# Minibinder interface with a glycosyl hydrolase family 31 protein

The starting design is an 83-residue helical minibinder against a bacterial glycosyl hydrolase family 31 C-terminal domain-containing protein, possibly just one domain of it. All structures and binding effects here are inferred by computation, not observed.

Target: MAHLHEQFSATILQLANESAHTGESIVRHMDYVFPHLGYANIKDQFMLGDSILVAPVLAQGAVTKTIHFPAGNWQGDDGSVVIGPKIAVVNAPIERLPWYRRLK

Starting design: QTANERIRKEFYKRAGKGERAGYEYLNEVLQGETGLPPIPLDEKTFEKLQEIRKNAKSPYQASSEMMAFSLDKMIEALKKRNQ

The binder's helix 4 lies along target Phe8 to Ala20 and ends at the target loops around Leu58 and Leu97. Helix 2 and the following loop meet target Val27, Phe46 and Pro56, while the binder's N-terminus reaches target Gly23.

A script chooses the edits and applies them to the incumbent, the best design so far. Residues belong to the binder unless marked as the target's.

## Helix 4 and its flanking contacts

Trial 1 is A3K+L78V. Ala3 grazes target Gly23 and Ser25, and Leu78 packs against target Pro56 and Leu58. The predicted interface is worse than the incumbent's. Lys3 rests on target Ser25, but Val78 only brushes target Val57, and Arg81 loses part of its hold. Valine may be too short to span this nonpolar patch.

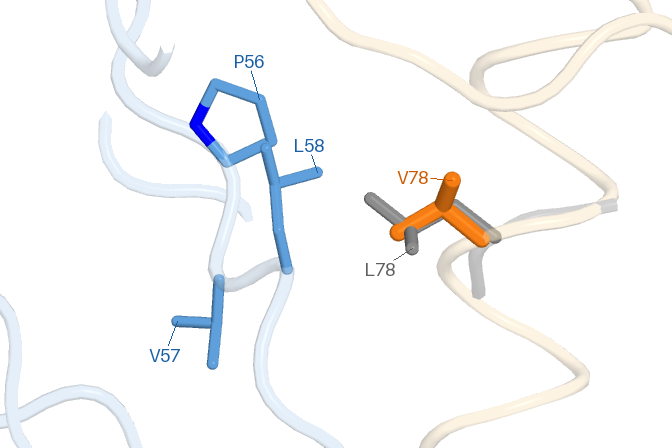
L78V beside target Pro56, Val57 and Leu58, with the old side chain gray, the new one orange and target residues blue. Each close-up shows one of several predicted models, with close polar atoms joined by dashes; a bond that most other predictions lack is treated as absent in the text.

Trial 2 is G35A+E76K. Gly35 skims target Lys43 and Leu58, and Glu76 skims target His5. Predicted affinity diminishes. Both replacements remain marginal, with Lys76 now near target Ser9. Elsewhere some contacts form and others go, including that of Leu78 with target Leu58, leaving no clear cause.

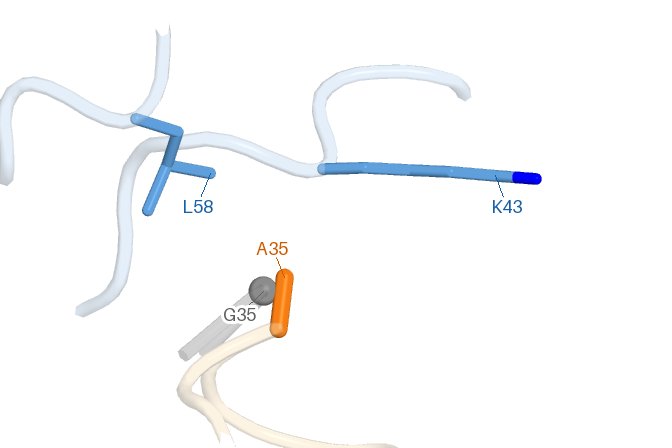
G35A with target Lys43 and Leu58.

Trial 3 is D72N+R81K. Asp72 hydrogen-bonds to target Ser9, while Arg81 bonds to the backbone of target Val57 and Leu58 and leans on target Gln60. Modelled binding is weaker. Asn72 trades its bond for packing on target Ile12, and Lys81 finds no lasting partner. Lysine keeps the charge but probably cannot replace arginine's longer reach and broad hydrogen-bonding group.

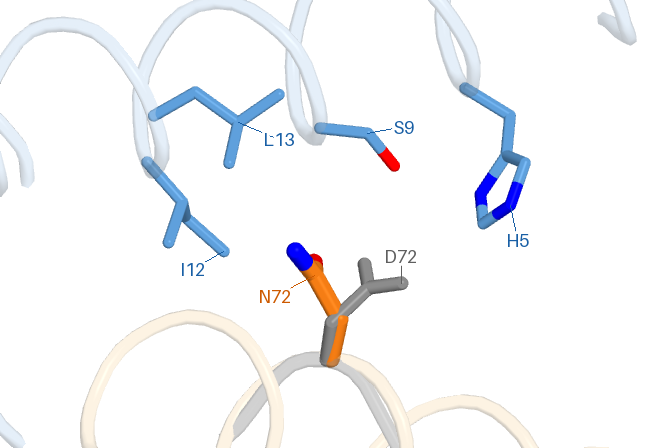
D72N with target His5, Ser9, Ile12 and Leu13.

## Around target Val27 and Phe46

Trial 4 is T2L+L71Q+R81S. Thr2 bonds to the backbone of target Gly23, Leu71 sits against target Ile12 and Val27, and Arg81 holds target Val57, Leu58 and Gln60. The variant is predicted to be a severely compromised binder. It cannot be placed reliably, so its contacts are unknown. Putting a polar amide in a hydrophobic site and removing two hydrogen-bonding side chains could all contribute.

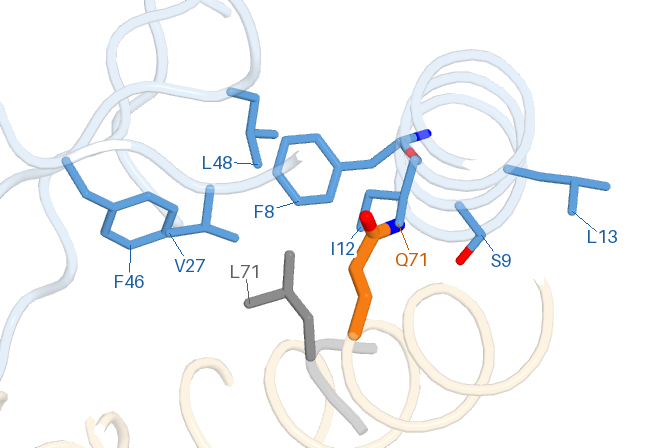
L71Q, laid onto the earlier design's pose, with target Phe8, Ser9, Ile12, Leu13, Val27, Phe46 and Leu48.

Trial 5 is L30G+E33L. Leu30 lightly touches target Val27, while Glu33 packs on it and bonds to the backbone of target His29. Computed binding shows a large loss relative to the incumbent. Leu33 keeps the packing but cannot make the bond, Gly30 loses contact, and Asn4, Gln61 and Arg81 each drop a hydrogen bond. Glycine may also loosen helix 2.

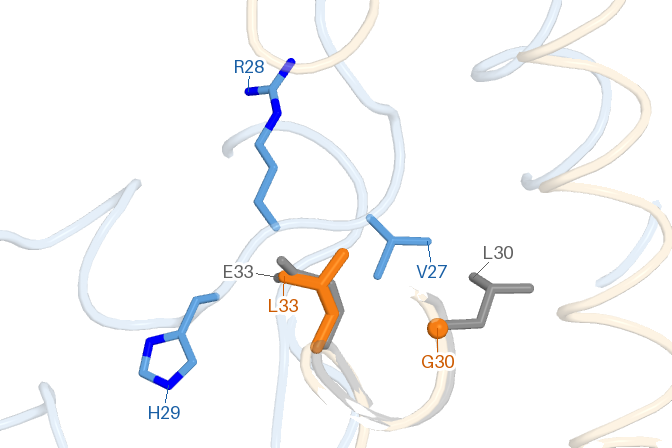
E33L and L30G with target Val27, Arg28 and His29.

Trial 6 is T34V+G35M. Thr34 rests on target Phe46, and Gly35 lies at the edge of target Lys43 and Leu58. The predicted interface is far worse than the incumbent's, and no dependable placement emerges. Valine matches threonine's shape but lacks its hydroxyl, while methionine may crowd a turn that suits glycine. Either could be responsible.

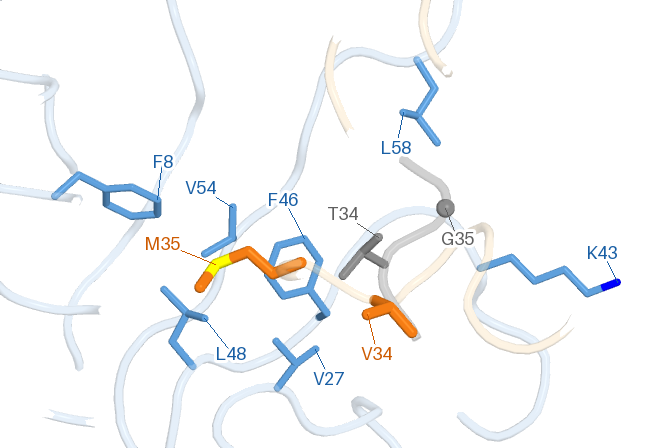
T34V and G35M, laid onto the earlier design's pose, with target Phe8, Val27, Lys43, Phe46, Leu48, Val54 and Leu58.

## Along the target helix

Trial 7 is T2S+N27M+D72M. Thr2 bonds to target Gly23, Asn27 stays off the target, and Asp72 bonds to target Ser9. Predicted affinity improves. Ser2 preserves the bond, Met27 makes no stable contact, and Met72 packs against target Ile12, although Gln61 loses its bond to target Asn17. Asn72 also reached that isoleucine, but methionine's nonpolar chain plausibly covers it better. The edits cannot be credited separately, and all three enter the new incumbent.

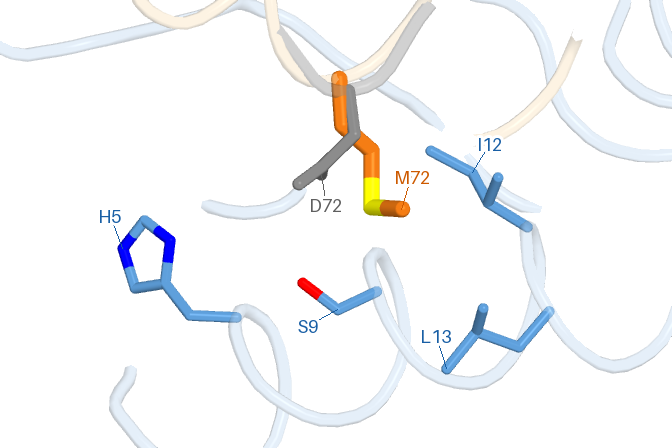
D72M with target His5, Ser9, Ile12 and Leu13.

Trial 8 is L36V+I75W+L78M. Leu36 contacts target Pro56, Ile75 sits between target Phe8 and Leu97, and Leu78 covers target Pro56 and Leu58. Modelled binding is much weaker. Val36 keeps its partner, Trp75 adds target His5, and Met78 swaps target Leu58 for Leu97. Arg81 and Asn82 lose backbone bonds, suggesting that the added bulk displaces the end of helix 4.

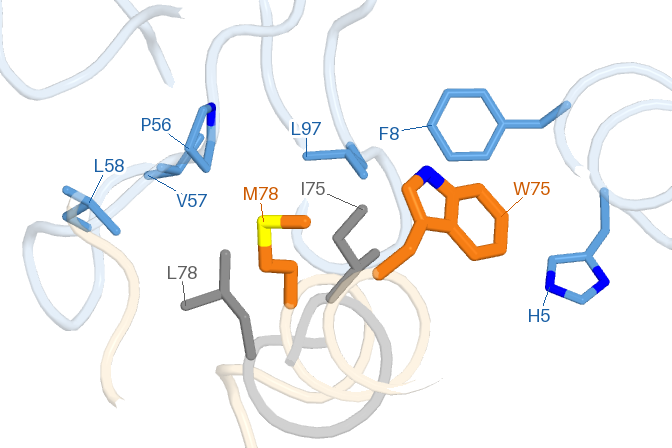
I75W and L78M with target His5, Phe8, Pro56, Val57, Leu58 and Leu97.

Trial 9 is Y60E+K80E. Tyr60 lies against target Ala20, and Lys80 has no regular partner. The variant is predicted to be an improved binder. Glu60 still packs on target Ala20, Glu80 grazes target Met1, and Asn4 rearranges its bonds to the backbone of target Gly23 and Glu24. The added negative charge may help, but the local contacts explain little. Both edits carry forward.

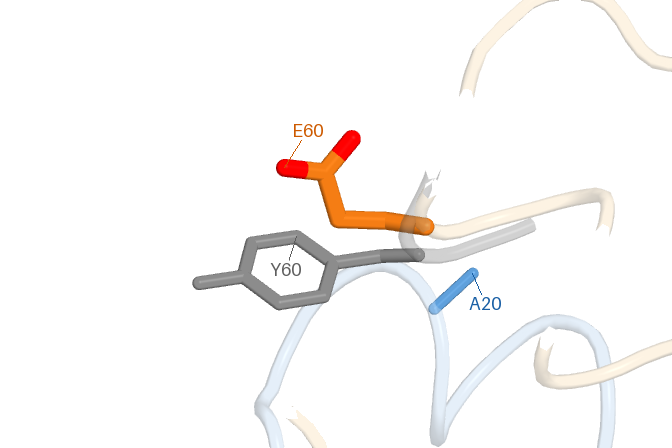
Y60E with target Ala20.

Trial 10 is T34N+I75T. Thr34 now packs on target Val27 and Phe46, and Ile75 on target Phe8 and Leu97. Computed binding falls far below the incumbent's. The variant has no trustworthy docked position. Both edits make a hydrophobic contact more polar, which probably undermines the center of the interface.

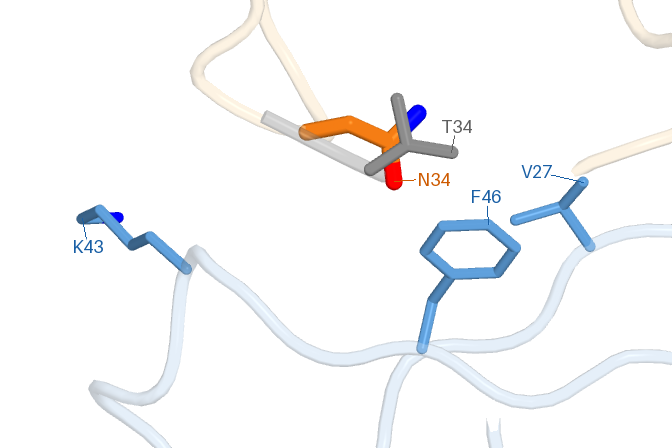
T34N, laid onto the earlier design's pose, with target Val27, Lys43 and Phe46.

## Helix 4 and the target's Leu58 and Leu97 loops

Trial 11 is L78F+E80S. Leu78 contacts target Pro56 and Leu58, while Glu80 just reaches target Met1. The predicted interface is about equal to the incumbent's. Phe78 keeps both partners and adds target Leu97, and Ser80 loses contact. Lys79 and Asn82 gain packing, but Arg81 and Asn82 lose backbone bonds, so the changes may cancel. The incumbent stays.

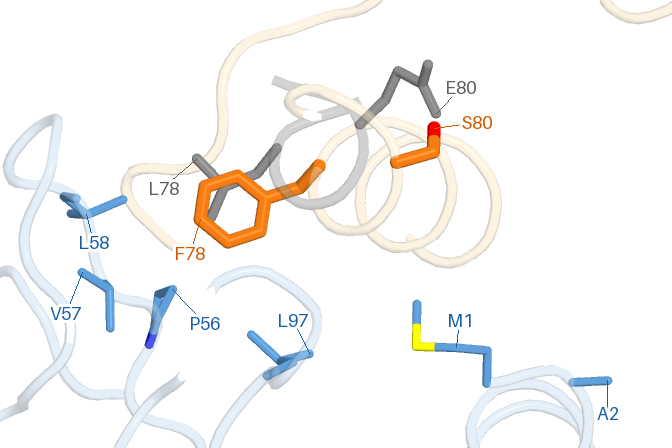
L78F and E80S with target Met1, Ala2, Pro56, Val57, Leu58 and Leu97.

Trial 12 is Q61H+I75Y. Gln61, again bonded to target Asn17, packs on target Ala20, and Ile75 meets target Phe8 and Leu97. Predicted affinity drops sharply. Both replacements keep those partners, while Ser64 and Leu78 lose some packing. The contacts hardly explain so large a loss, though tyrosine, like tryptophan, may be too bulky at position 75.

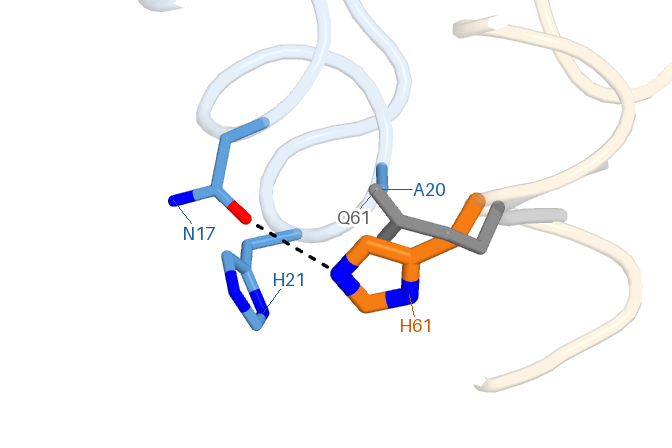
Q61H with target Asn17, Ala20 and His21.

Trial 13 is S63H+K79Y. Ser63 has no steady partner, and Lys79 only grazes target Leu4, Glu95 and Leu97. Modelled binding is stronger. His63 stays off the target, but Tyr79 packs against target Glu95, Arg96 and Leu97 and bonds to the backbone of target Val57 and Arg96. A ring with a hydroxyl suits a site offering both packing surface and exposed backbone. That is the likely explanation, although Tyr79 is not tested alone. Both edits join the incumbent.

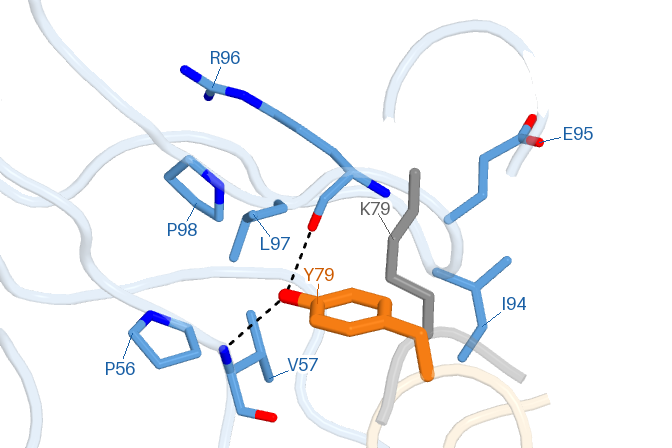
K79Y with target Pro56, Val57, Ile94, Glu95, Arg96, Leu97 and Pro98.

## The rim and helix 2

Trial 14 is P37R+E76Q+Q83D. Pro37 stays off the target, Glu76 brushes target Met1 and His5, and Gln83 brushes target Ile94. The variant is predicted to be a poorer binder. Arg37 and Gln76 make no lasting contact, and Asp83 skims target Gln60. Leu78 and Arg81 both release target Leu58, so the cost may be indirect, perhaps through a looser loop without proline.

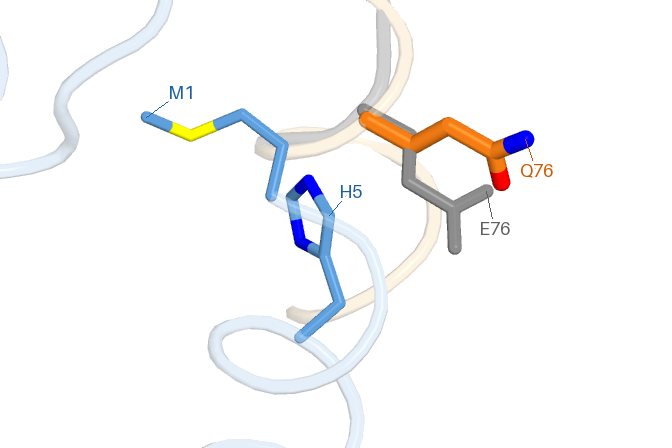
E76Q with target Met1 and His5.

Trial 15 is L30Y+E60Y+R81K. Leu30 now packs on target Val27, Glu60 rests on target Ala20, and Arg81 bonds to target Leu58 and Gln60. Computed binding shows a large loss. Both tyrosines keep the old partners, but Lys81 again disengages, and Asn4 sheds hydrogen bonds. Losing arginine is a plausible cause, possibly compounded by undoing Y60E.

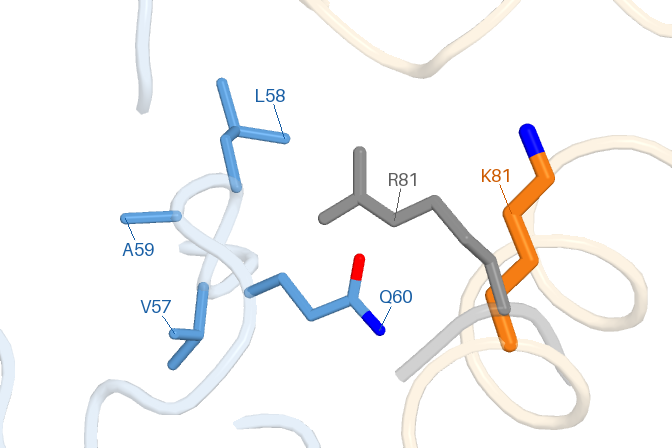
R81K with target Val57, Leu58, Ala59 and Gln60.

Trial 16 is E33M+I75T. Glu33 packs on target Val27 and bonds to the backbone of target His29, while Ile75 bridges target Phe8 and Leu97. The predicted interface is worse than the incumbent's. Met33 keeps only the packing, Thr75 reaches only target Phe8, and Asn4 loses its bonds to target Ser19. Methionine cannot stand in for the carboxylate, and threonine is probably too small and polar here.

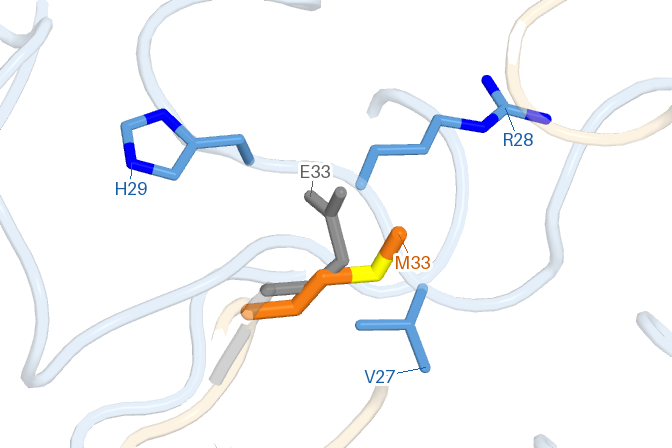
E33M with target Val27, Arg28 and His29.

## What the target wants

The best design comes from trial 13 and carries T2S+N27M+Y60E+S63H+D72M+K79Y+K80E. Its interface is modelled with confidence, and its predicted binding is far better than the starting design's.

Final design: QSANERIRKEFYKRAGKGERAGYEYLMEVLQGETGLPPIPLDEKTFEKLQEIRKNAKSPEQAHSEMMAFSLMKMIEALYERNQ

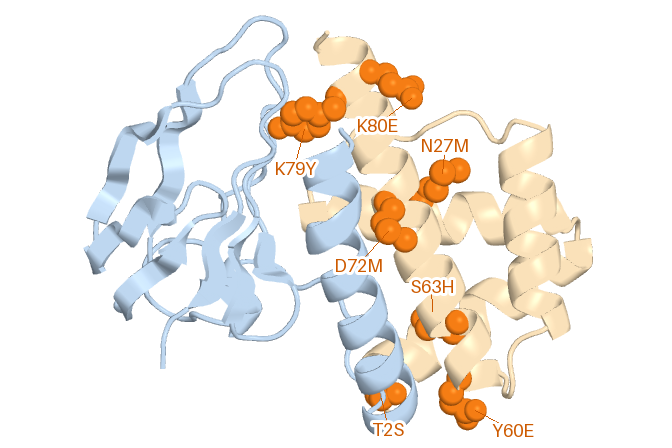
The whole final complex, with the target pale blue, the binder pale orange and side chains that differ from the start as orange spheres.

Although every trial combines edits, the predictions consistently favor a nonpolar center with medium-sized side chains: Leu71 and Met72 on target Ile12, Ile75 between target Phe8 and Leu97, and Leu78 on target Leu58, where phenylalanine appears tolerable. Beside them, Leu30, Thr34 and Leu36 cover target Val27, Phe46 and Pro56.

Around that center, the predictions favor side chains that hydrogen-bond to the target's backbone: Ser2 and Asn4 near target Gly23, Glu33 at target His29, and Tyr79, Arg81 and Asn82 at the target's Leu58 and Leu97 loops. Gln61 and Ser64 add bonds along the target helix, with Glu60 packed beside them.

The changes to avoid, on these predictions, are polar or aromatic replacements at binder position 75, glutamine at 71, valine at 78, nonpolar side chains at 33, and replacing Arg81, even with lysine. Thr34 and Gly35 also look best left alone.